Mutating a minibinder against a Parcubacteria ATP-binding protein

The target, an ATP-binding protein from the Parcubacteria group, or possibly one domain of it: MFKYKRRILFKKLDKEFTNIAKEIEELKMSKDFLQFILYTISELFANVKEHSRAKIVSVQIKLNKDCLIRIEDKGIGLRKSYLLKKIFPKDDASAIEFALSGLSTKEPRERGFGLYTIRKFIEELQGKMIIKTGKALATIEKSKIQFQSLLREKKGVGVQIETKIKDVDFYKIIK

The starting design, a 65-residue minibinder: MPLSREEFRRLVERARELFKKHGDPFAAIMSPTGLYWYLEYYAGTSTDEEFRRELREILRELRRR

This is the structural model for those sequences.
């Protein structure tokens, strides 16, 4: 139905969001799920733009019977992003916990990573969310977070979302 | 004239309310960066002429510096 897989230069993120949005809006899916997808892509792109210091972003989107969104950078990683803003997670796993809790660098929501809200949507969809950064991997599934240590350090941040294409009451989370 | 932080905040909130009224409450919880992309996208593609005009007005103000 829709497949997108590209490495995007940082300076072209704005243009590529527009290109992706145009193609996704032509797909036959409910308005609510379409808006969820665009919101998710937009916030994950914003995280790269605002926090990663990456020069290139790998983007994979597959929309068929299922939804896969994978956005991956090779920037400074989540822990260093917090450290630059004087927040000191003790390790990479703790940095993921901070992002999933909605912790902002200065004020709620203004410098957060949007991952708390995306997590809430994915939990409502009964989907799966995977976050990799540094030596930590977090898997969110069935409303549980499981951490694993990576043998090789992951440069930057990788976020992957897997869910069925279906409607849920997104508005109870938005409220 | 440069755009103050207070003027920027008001424009962002105006955009969020406009999207909410137009049936996109997800935009109301977006970061300002994501919201700016939404403004650019829908100001160029929406078939609702009044909505598109209002989005372009906000964009013009945001670009004022």
């Amino acid at each position: 139905m829709f497949k997108y897989k590209r490495r995007i230069l940082f300076k072209k993120l704005d243009k590529e969001f527009t290109n992706i949005a145009k193609e996704i809006e032509e797909l036959k899916m409910s308005k609510d799920f379409l808006q969820f997808i665009l919101y998710t892509i937009s916030e994950l792109f914003a995280n790269v733009k605002e926090h990663s210091r990456a020069k290139i972003v790998s983007v994979q989107i597959k929309l068929n019977k299922d939804c896969l969104i994978r956005i991956e950078d090779k920037g400074i990683g989540l822990r260093k992003s917090y450290l630059l803003k004087k927040i000191f997670p003790k390790d990479d796993a703790s940095a993921i916990e901070f992002a999933l809790s909605g912790l902002s660098t200065k004020e709620p929501r203004e410098r957060g990573f949007g991952l708390y809200t995306i997590r809430k949507f994915i939990e409502e969809l009964q989907g799966k969310m995977i976050i990799k950064t540094g030596k930590a991997l977090a898997t969110i599934e069935k409303s549980k977070i499981q951490f694993q240590s990576l043998l090789r350090e992951k440069k930057g941040v990788g976020v992957q979302i897997e869910t069925k294409i279906k409607d849920v009451d997104f508005y109870k989370i938005i409220k | 004239m440069p755009l103050s932080r207070e003027e920027f905040r008001r424009l962002v909130e105006r955009a969020r309310e406009l999207f909410k009224k137009h049936g996109d409450p997800f935009a109301a919880i977006m970061s300002p960066t994501g919201l700016y992309w939404y403004l650019e996208y829908y100001a160029g593609t929406s078939t609702d002429e009044e909505f598109r005009r209002e989005l372009r007005e906000i964009l013009r103000e945001l670009r004022r510096r």

The site lies on the target's helices. The binder's second helix and neighbouring loops meet the target around Q35, F36, Y39, E43, F121 and I174, while its third helix lies along a surface that includes D14, F17, E25, S42 and E50. All structures and outcomes here are computed predictions, not measurements. Each candidate carries one mutation in the binder and is compared with the parent sequence, the best design so far, which changes only when a candidate beats it.

1. What does F26K do? The modelled interaction gets much weaker. In the parent sequence, F26 on the second helix nestles among the target's Q35, F36, Y39, F121, F170 and I174, but with lysine the binder has no reliable placement. This largely aromatic, nonpolar pocket probably needs the phenyl ring and offers little to a charged amine.

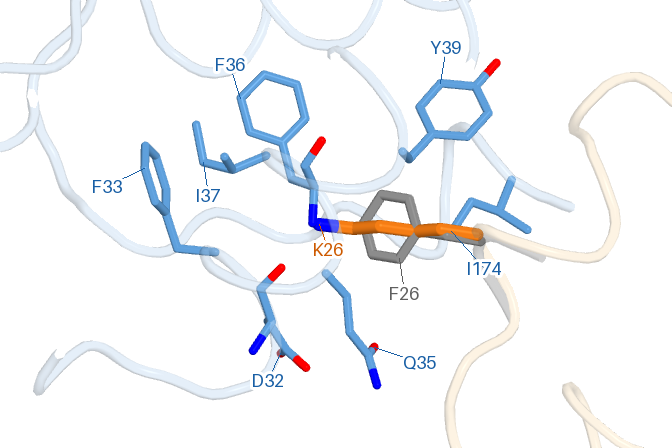
F26K is overlaid on the parent's pose near target F36, Y39 and I174, with the old side chain gray, the new one orange and target residues blue. Here and below, any dashes link polar atoms that lie close in one sampled model; a bond that most other predictions lack is treated as absent in the text.

2. How does S31K fare? Computed binding goes down sharply. Binder S31, in the loop before the third helix, hydrogen bonds to target E43 through both backbone and side chain. Lysine might seem a natural partner for glutamate, yet the pose becomes uncertain, suggesting that the short reach of the serine hydroxyl matters more than opposite charge.

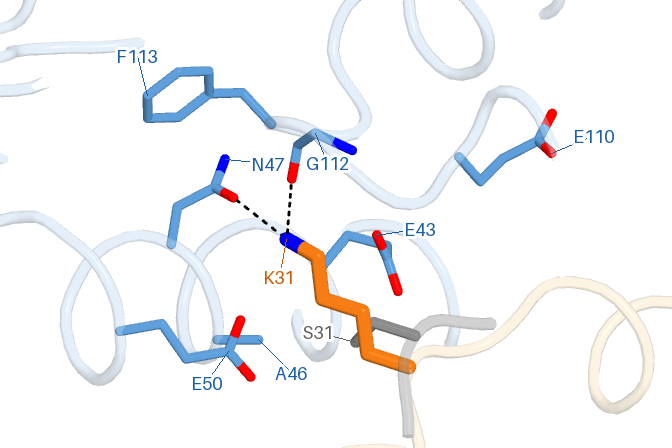
S31K is shown with target E43, A46, N47 and E50.

3. What happens with F26I? The modelled interface deteriorates badly, and no dependable pose remains. Isoleucine is nonpolar, but it is smaller than phenylalanine and branches close to the backbone. It probably cannot fill the space that the flat ring occupies among target F36, Y39 and F121.

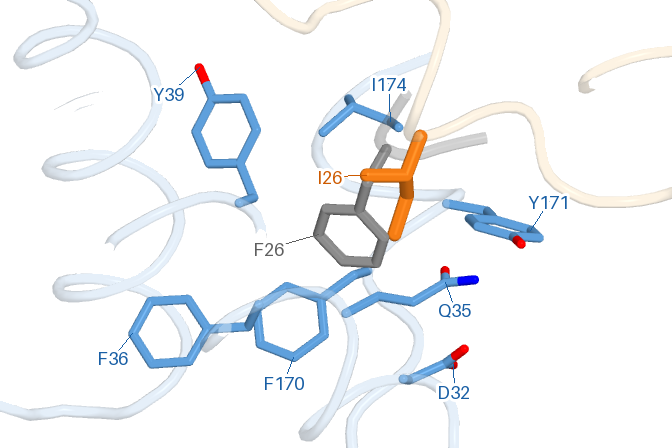
F26I appears beside target F36, Y39, F170 and I174.

4. What is the effect of P25M? It is expected to hurt a great deal. Binder P25 starts the second helix and rests against target Y171 and I174, whereas the methionine candidate cannot be placed with confidence. Proline may supply both a compact nonpolar surface and a rigid backbone just ahead of F26.

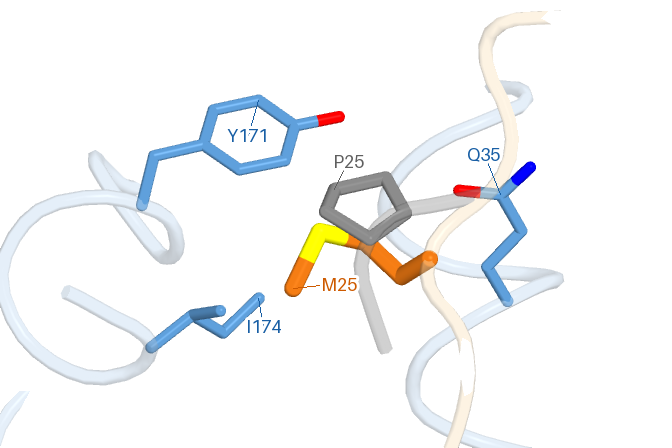
P25M is laid onto the parent's pose, with target Q35, Y171 and I174.

5. How does M30Y compare with the parent sequence? Computed binding falls steeply. The binder's loop residue M30 lies against target Y39, and with tyrosine the arrangement of the complex is in doubt. A flexible methionine can mould itself to an aromatic neighbour, while a broad, stiff ring may not fit the same space.

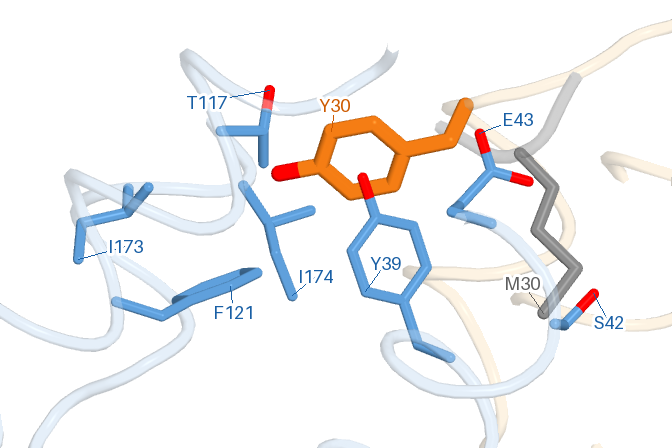
M30Y is superimposed on the parent's pose near target Y39, E43 and F121.

6. What comes of F26E? The modelled interaction becomes far weaker, with no settled binding position. Glutamate removes the ring that touches target F36, Y39 and F170 and brings a carboxylate that is costly to take out of water. As lysine and isoleucine also fare poorly, the missing ring is the likely common cause.

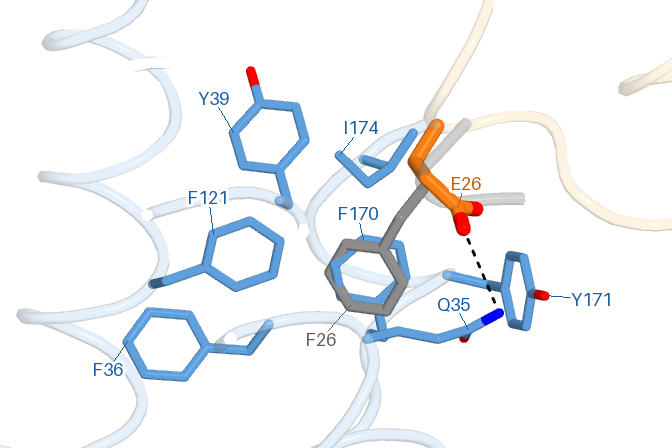
F26E is drawn with target F36, Y39, F121 and F170.

7. What does Y38L change? The modelled interface deteriorates severely. Binder Y38, on the third helix, touches target F17 and L38 and hydrogen bonds to the backbone of target Y39. The leucine candidate yields no trustworthy pose. Leucine is shorter and has neither ring nor hydroxyl, and this mutation cannot tell us which loss matters more.

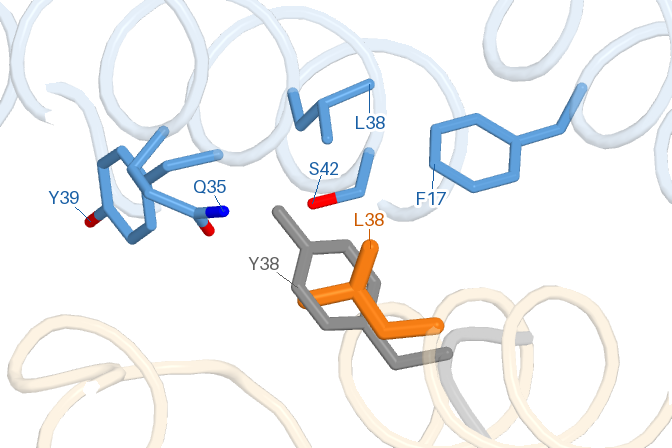
Y38L is shown among target F17, L38 and Y39.

8. How does Y42H turn out? Computed binding goes down. Binder Y42, further along the third helix, leans on target E25 and hydrogen bonds to it, while the shorter histidine keeps no lasting contact. Elsewhere, the backbone of binder G34 gains a hydrogen bond to target S42, binder W37 trades target S42 for L13, and binder Y38 loses its hydrogen bond to target Y39. Losing the link to E25 may let the helix shift.

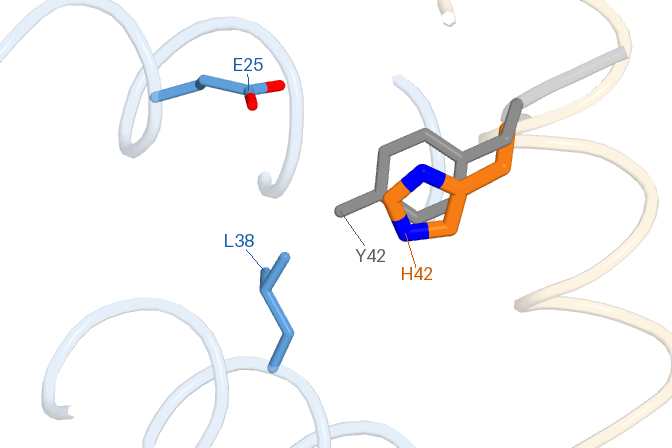
Y42H appears with target E25 and L38.

9. What follows from D24H? The modelled interaction weakens greatly, leaving the binder's position unresolved. Binder D24 sits in the loop just before the second helix and touches target Q35. That modest contact hardly explains the result. Aspartate often caps the start of a helix, so it may be steadying the turn that carries P25 and F26.

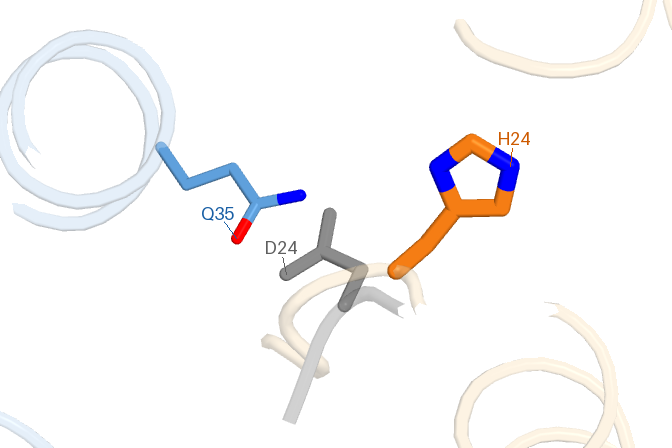
D24H is overlaid on the parent's pose beside target Q35.

10. What does G34A do? The modelled interface improves. Binder G34, early in the third helix, only grazes target S42, E43 and A46, whereas alanine sits against S42. Its methyl group plausibly fills a small gap, and alanine also favours a helix more than glycine does. This candidate becomes the parent sequence.

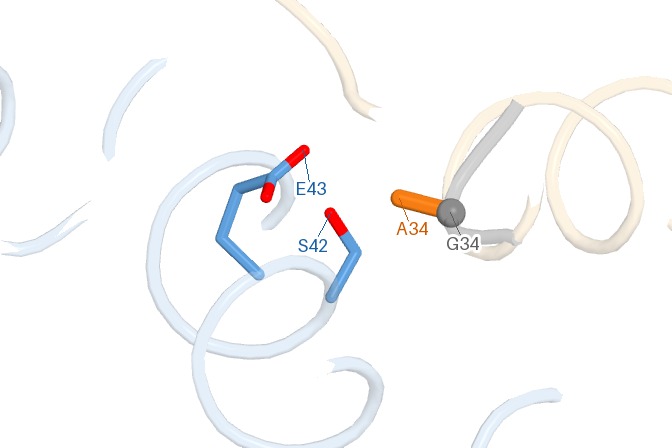
G34A is shown next to target S42 and E43.

11. Does L3F make a difference? Computed binding stays about the same. Position 3 lies in the binder's N-terminal loop, where neither leucine nor phenylalanine keeps hold of the target. The larger ring apparently has nothing to engage, and the parent sequence retains L3.

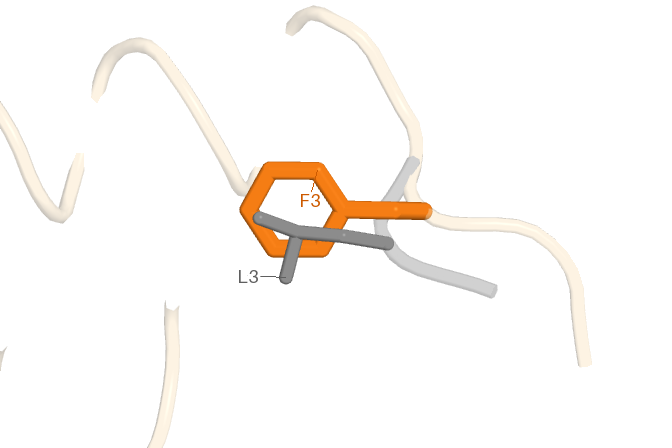
L3F is shown with no target residue close enough to draw.

12. Where does F8R lead? It is expected to hurt heavily, and the complex takes no convincing form. F8, on the binder's first helix, has no persistent contact with the target, so the contacts do not explain this. The ring may support the binder's own nonpolar core, a role that charged arginine would fill poorly.

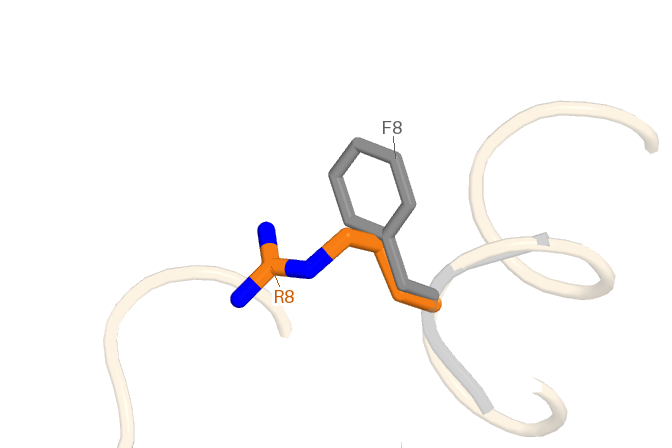
F8R is laid onto the parent's pose, with no target residue in drawing range.

13. How does P25D perform? The modelled interaction gets far weaker, and the docking is uncertain. Aspartate puts a charge where binder P25 meets target Y171 and I174. Since nonpolar methionine also does badly, proline's shape and backbone restraint are a likelier explanation than charge alone.

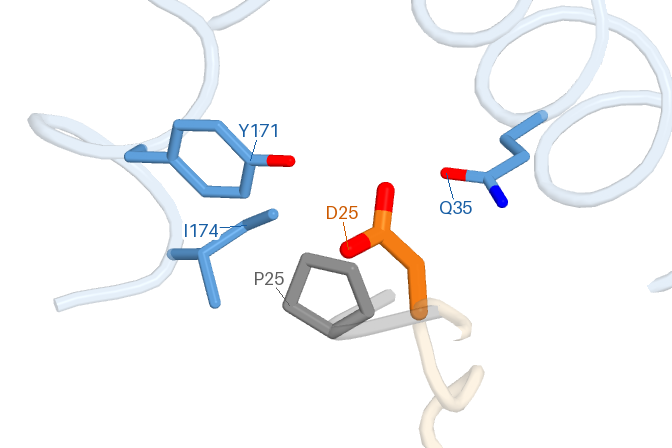
P25D is superimposed on the parent's pose near target Q35, Y171 and I174.

14. What results from D24Q? Computed binding drops a long way. Glutamine could in principle hydrogen bond to target Q35, which binder D24 touches, but no reliable pose emerges. It is longer than aspartate, uncharged and a poor helix cap, which fits a structural role for D24.

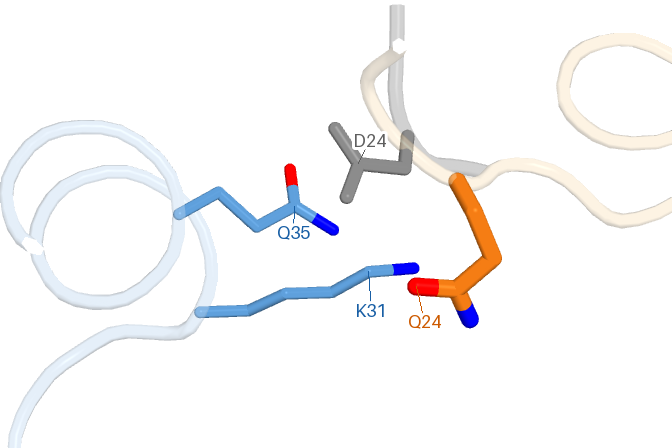
D24Q is overlaid on the parent's pose with target K31 and Q35.

15. What about D24V? The modelled interface deteriorates drastically, with no clear placement on the target. Valine offers nonpolar surface to target Q35, but its side chain cannot accept hydrogen bonds. With histidine and glutamine faring just as poorly, this loop seems to depend on aspartate's short carboxylate.

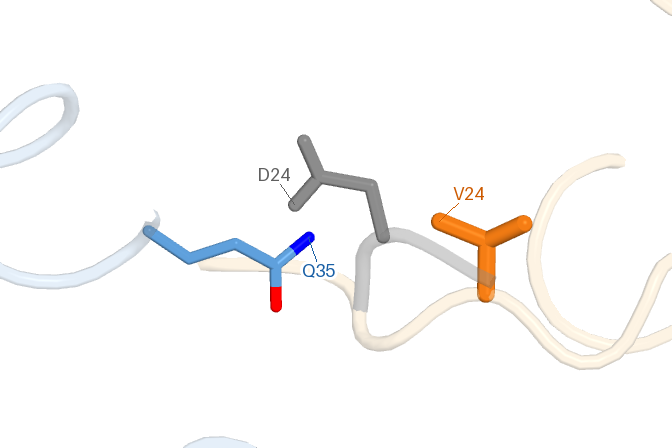
D24V is drawn beside target Q35.

16. What is the outcome of F26H? The modelled interaction is much weaker, and the binder finds no assured position. Histidine keeps a flat aromatic ring, but a smaller and more polar one. The pocket lined by target F36, Y39, F121 and F170 appears to need the size and nonpolar face of phenylalanine together.

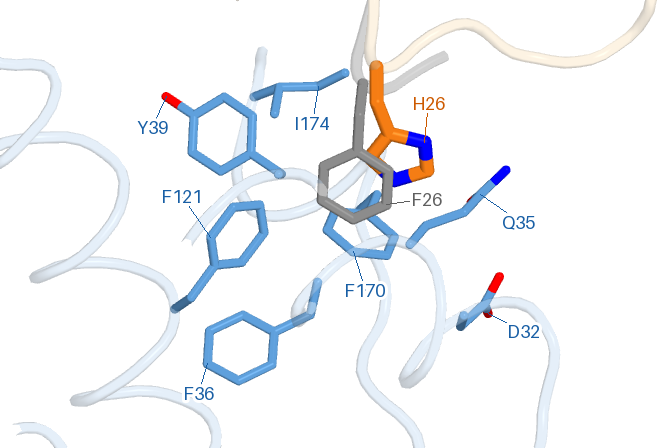
F26H is shown among target F36, Y39, F121 and F170.

17. How does R14M affect the design? Computed binding goes up. Neither arginine nor methionine at this position on the binder's first helix stays in touch with the target, so the contacts leave the gain unexplained. An indirect effect on the binder's fold or charge is possible. R14M joins G34A in the parent sequence.

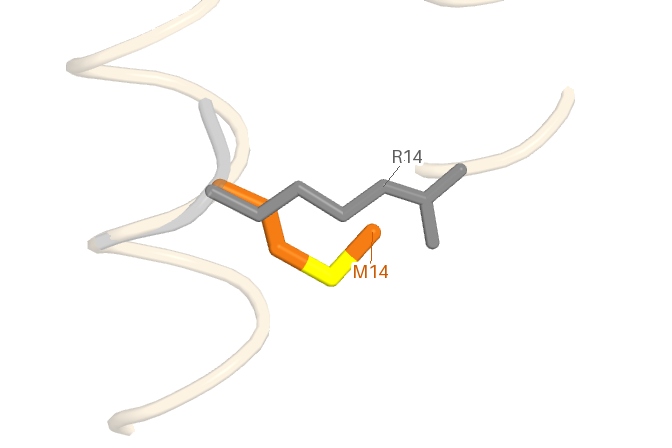
R14M is shown with no target residue near enough to include.

18. What does A27P bring? It is expected to hurt substantially, and the pose is no longer dependable. Binder A27 follows F26 in the second helix and makes no sustained target contact. Proline lacks a backbone amide hydrogen and restricts the chain, so it may distort the segment that presents F26 and I29.

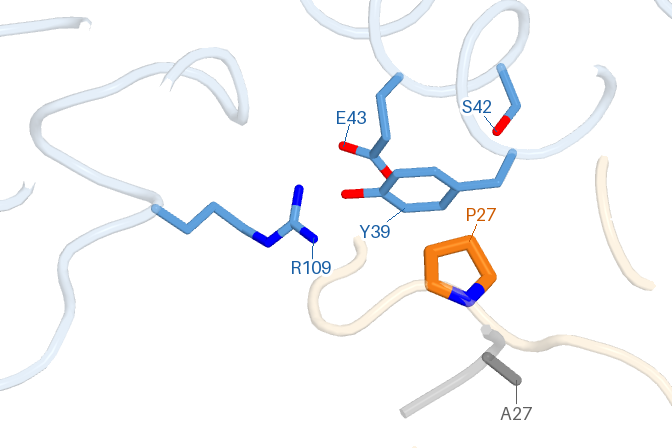
A27P is laid onto the parent's pose near target Y39, S42, E43 and R109.

19. How does F26E fare alongside G34A and R14M? Computed binding again goes down sharply, without a credible pose. The ring that lies against target F36, Y39, F121 and F170 is gone, and the mutations elsewhere do not appear to compensate.

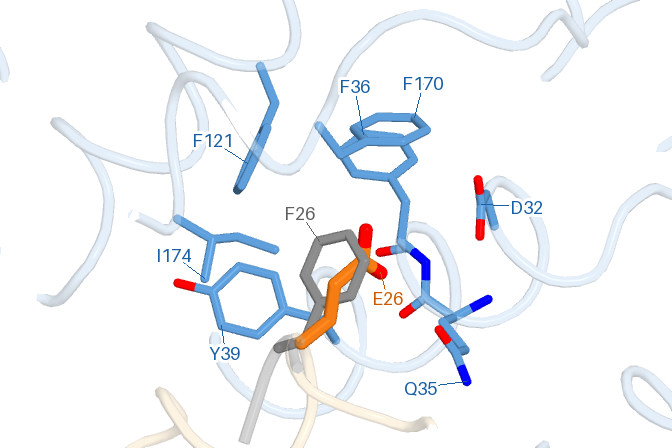
F26E is overlaid on the parent's pose with target F36, Y39, F121 and F170.

The best design overall is R14M+G34A: MPLSREEFRRLVEMARELFKKHGDPFAAIMSPTALYWYLEYYAGTSTDEEFRRELREILRELRRR

Its modelled interaction is much stronger than that of the starting design, and the interface is predicted with confidence. It keeps the original contacts and adds that of binder A34 with target S42.

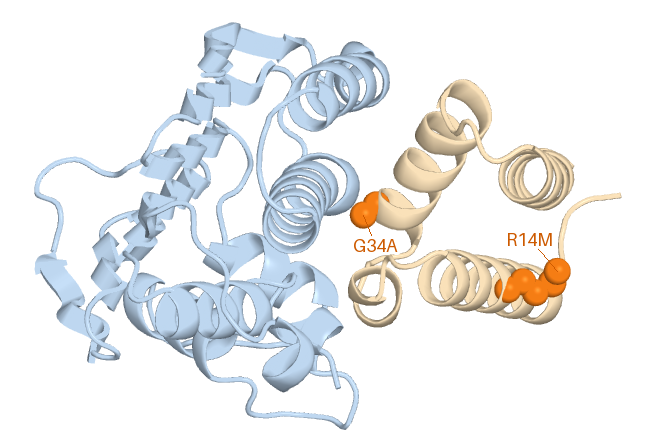
The final complex has the target in pale blue, the binder in pale orange and the side chains changed by R14M+G34A as orange spheres.

What does this target want from a binder? The predictions favor phenylalanine at binder position 26, filling the target's aromatic pocket, with a compact P25 against target Y171 and I174 and a flexible M30 against target Y39. They favor aspartate at 24, perhaps as a helix cap, and serine at 31 to hydrogen bond with target E43. On the third helix they favor alanine at 34 against target S42, and tyrosines at 38 and 42, which reach the target's Y39 backbone and E25 respectively. Binder I29, T33, W37 and Y41 also carry the modelled interface, but no candidate tests them.

Away from the interface, the predictions favor methionine over arginine at binder position 14. They argue against charged, smaller or more polar side chains at 26, longer ones at 25 and 31, a bulky ring at 30, shorter replacements for Y38 and Y42, and mutations such as F8R and A27P that may disturb the binder's own fold.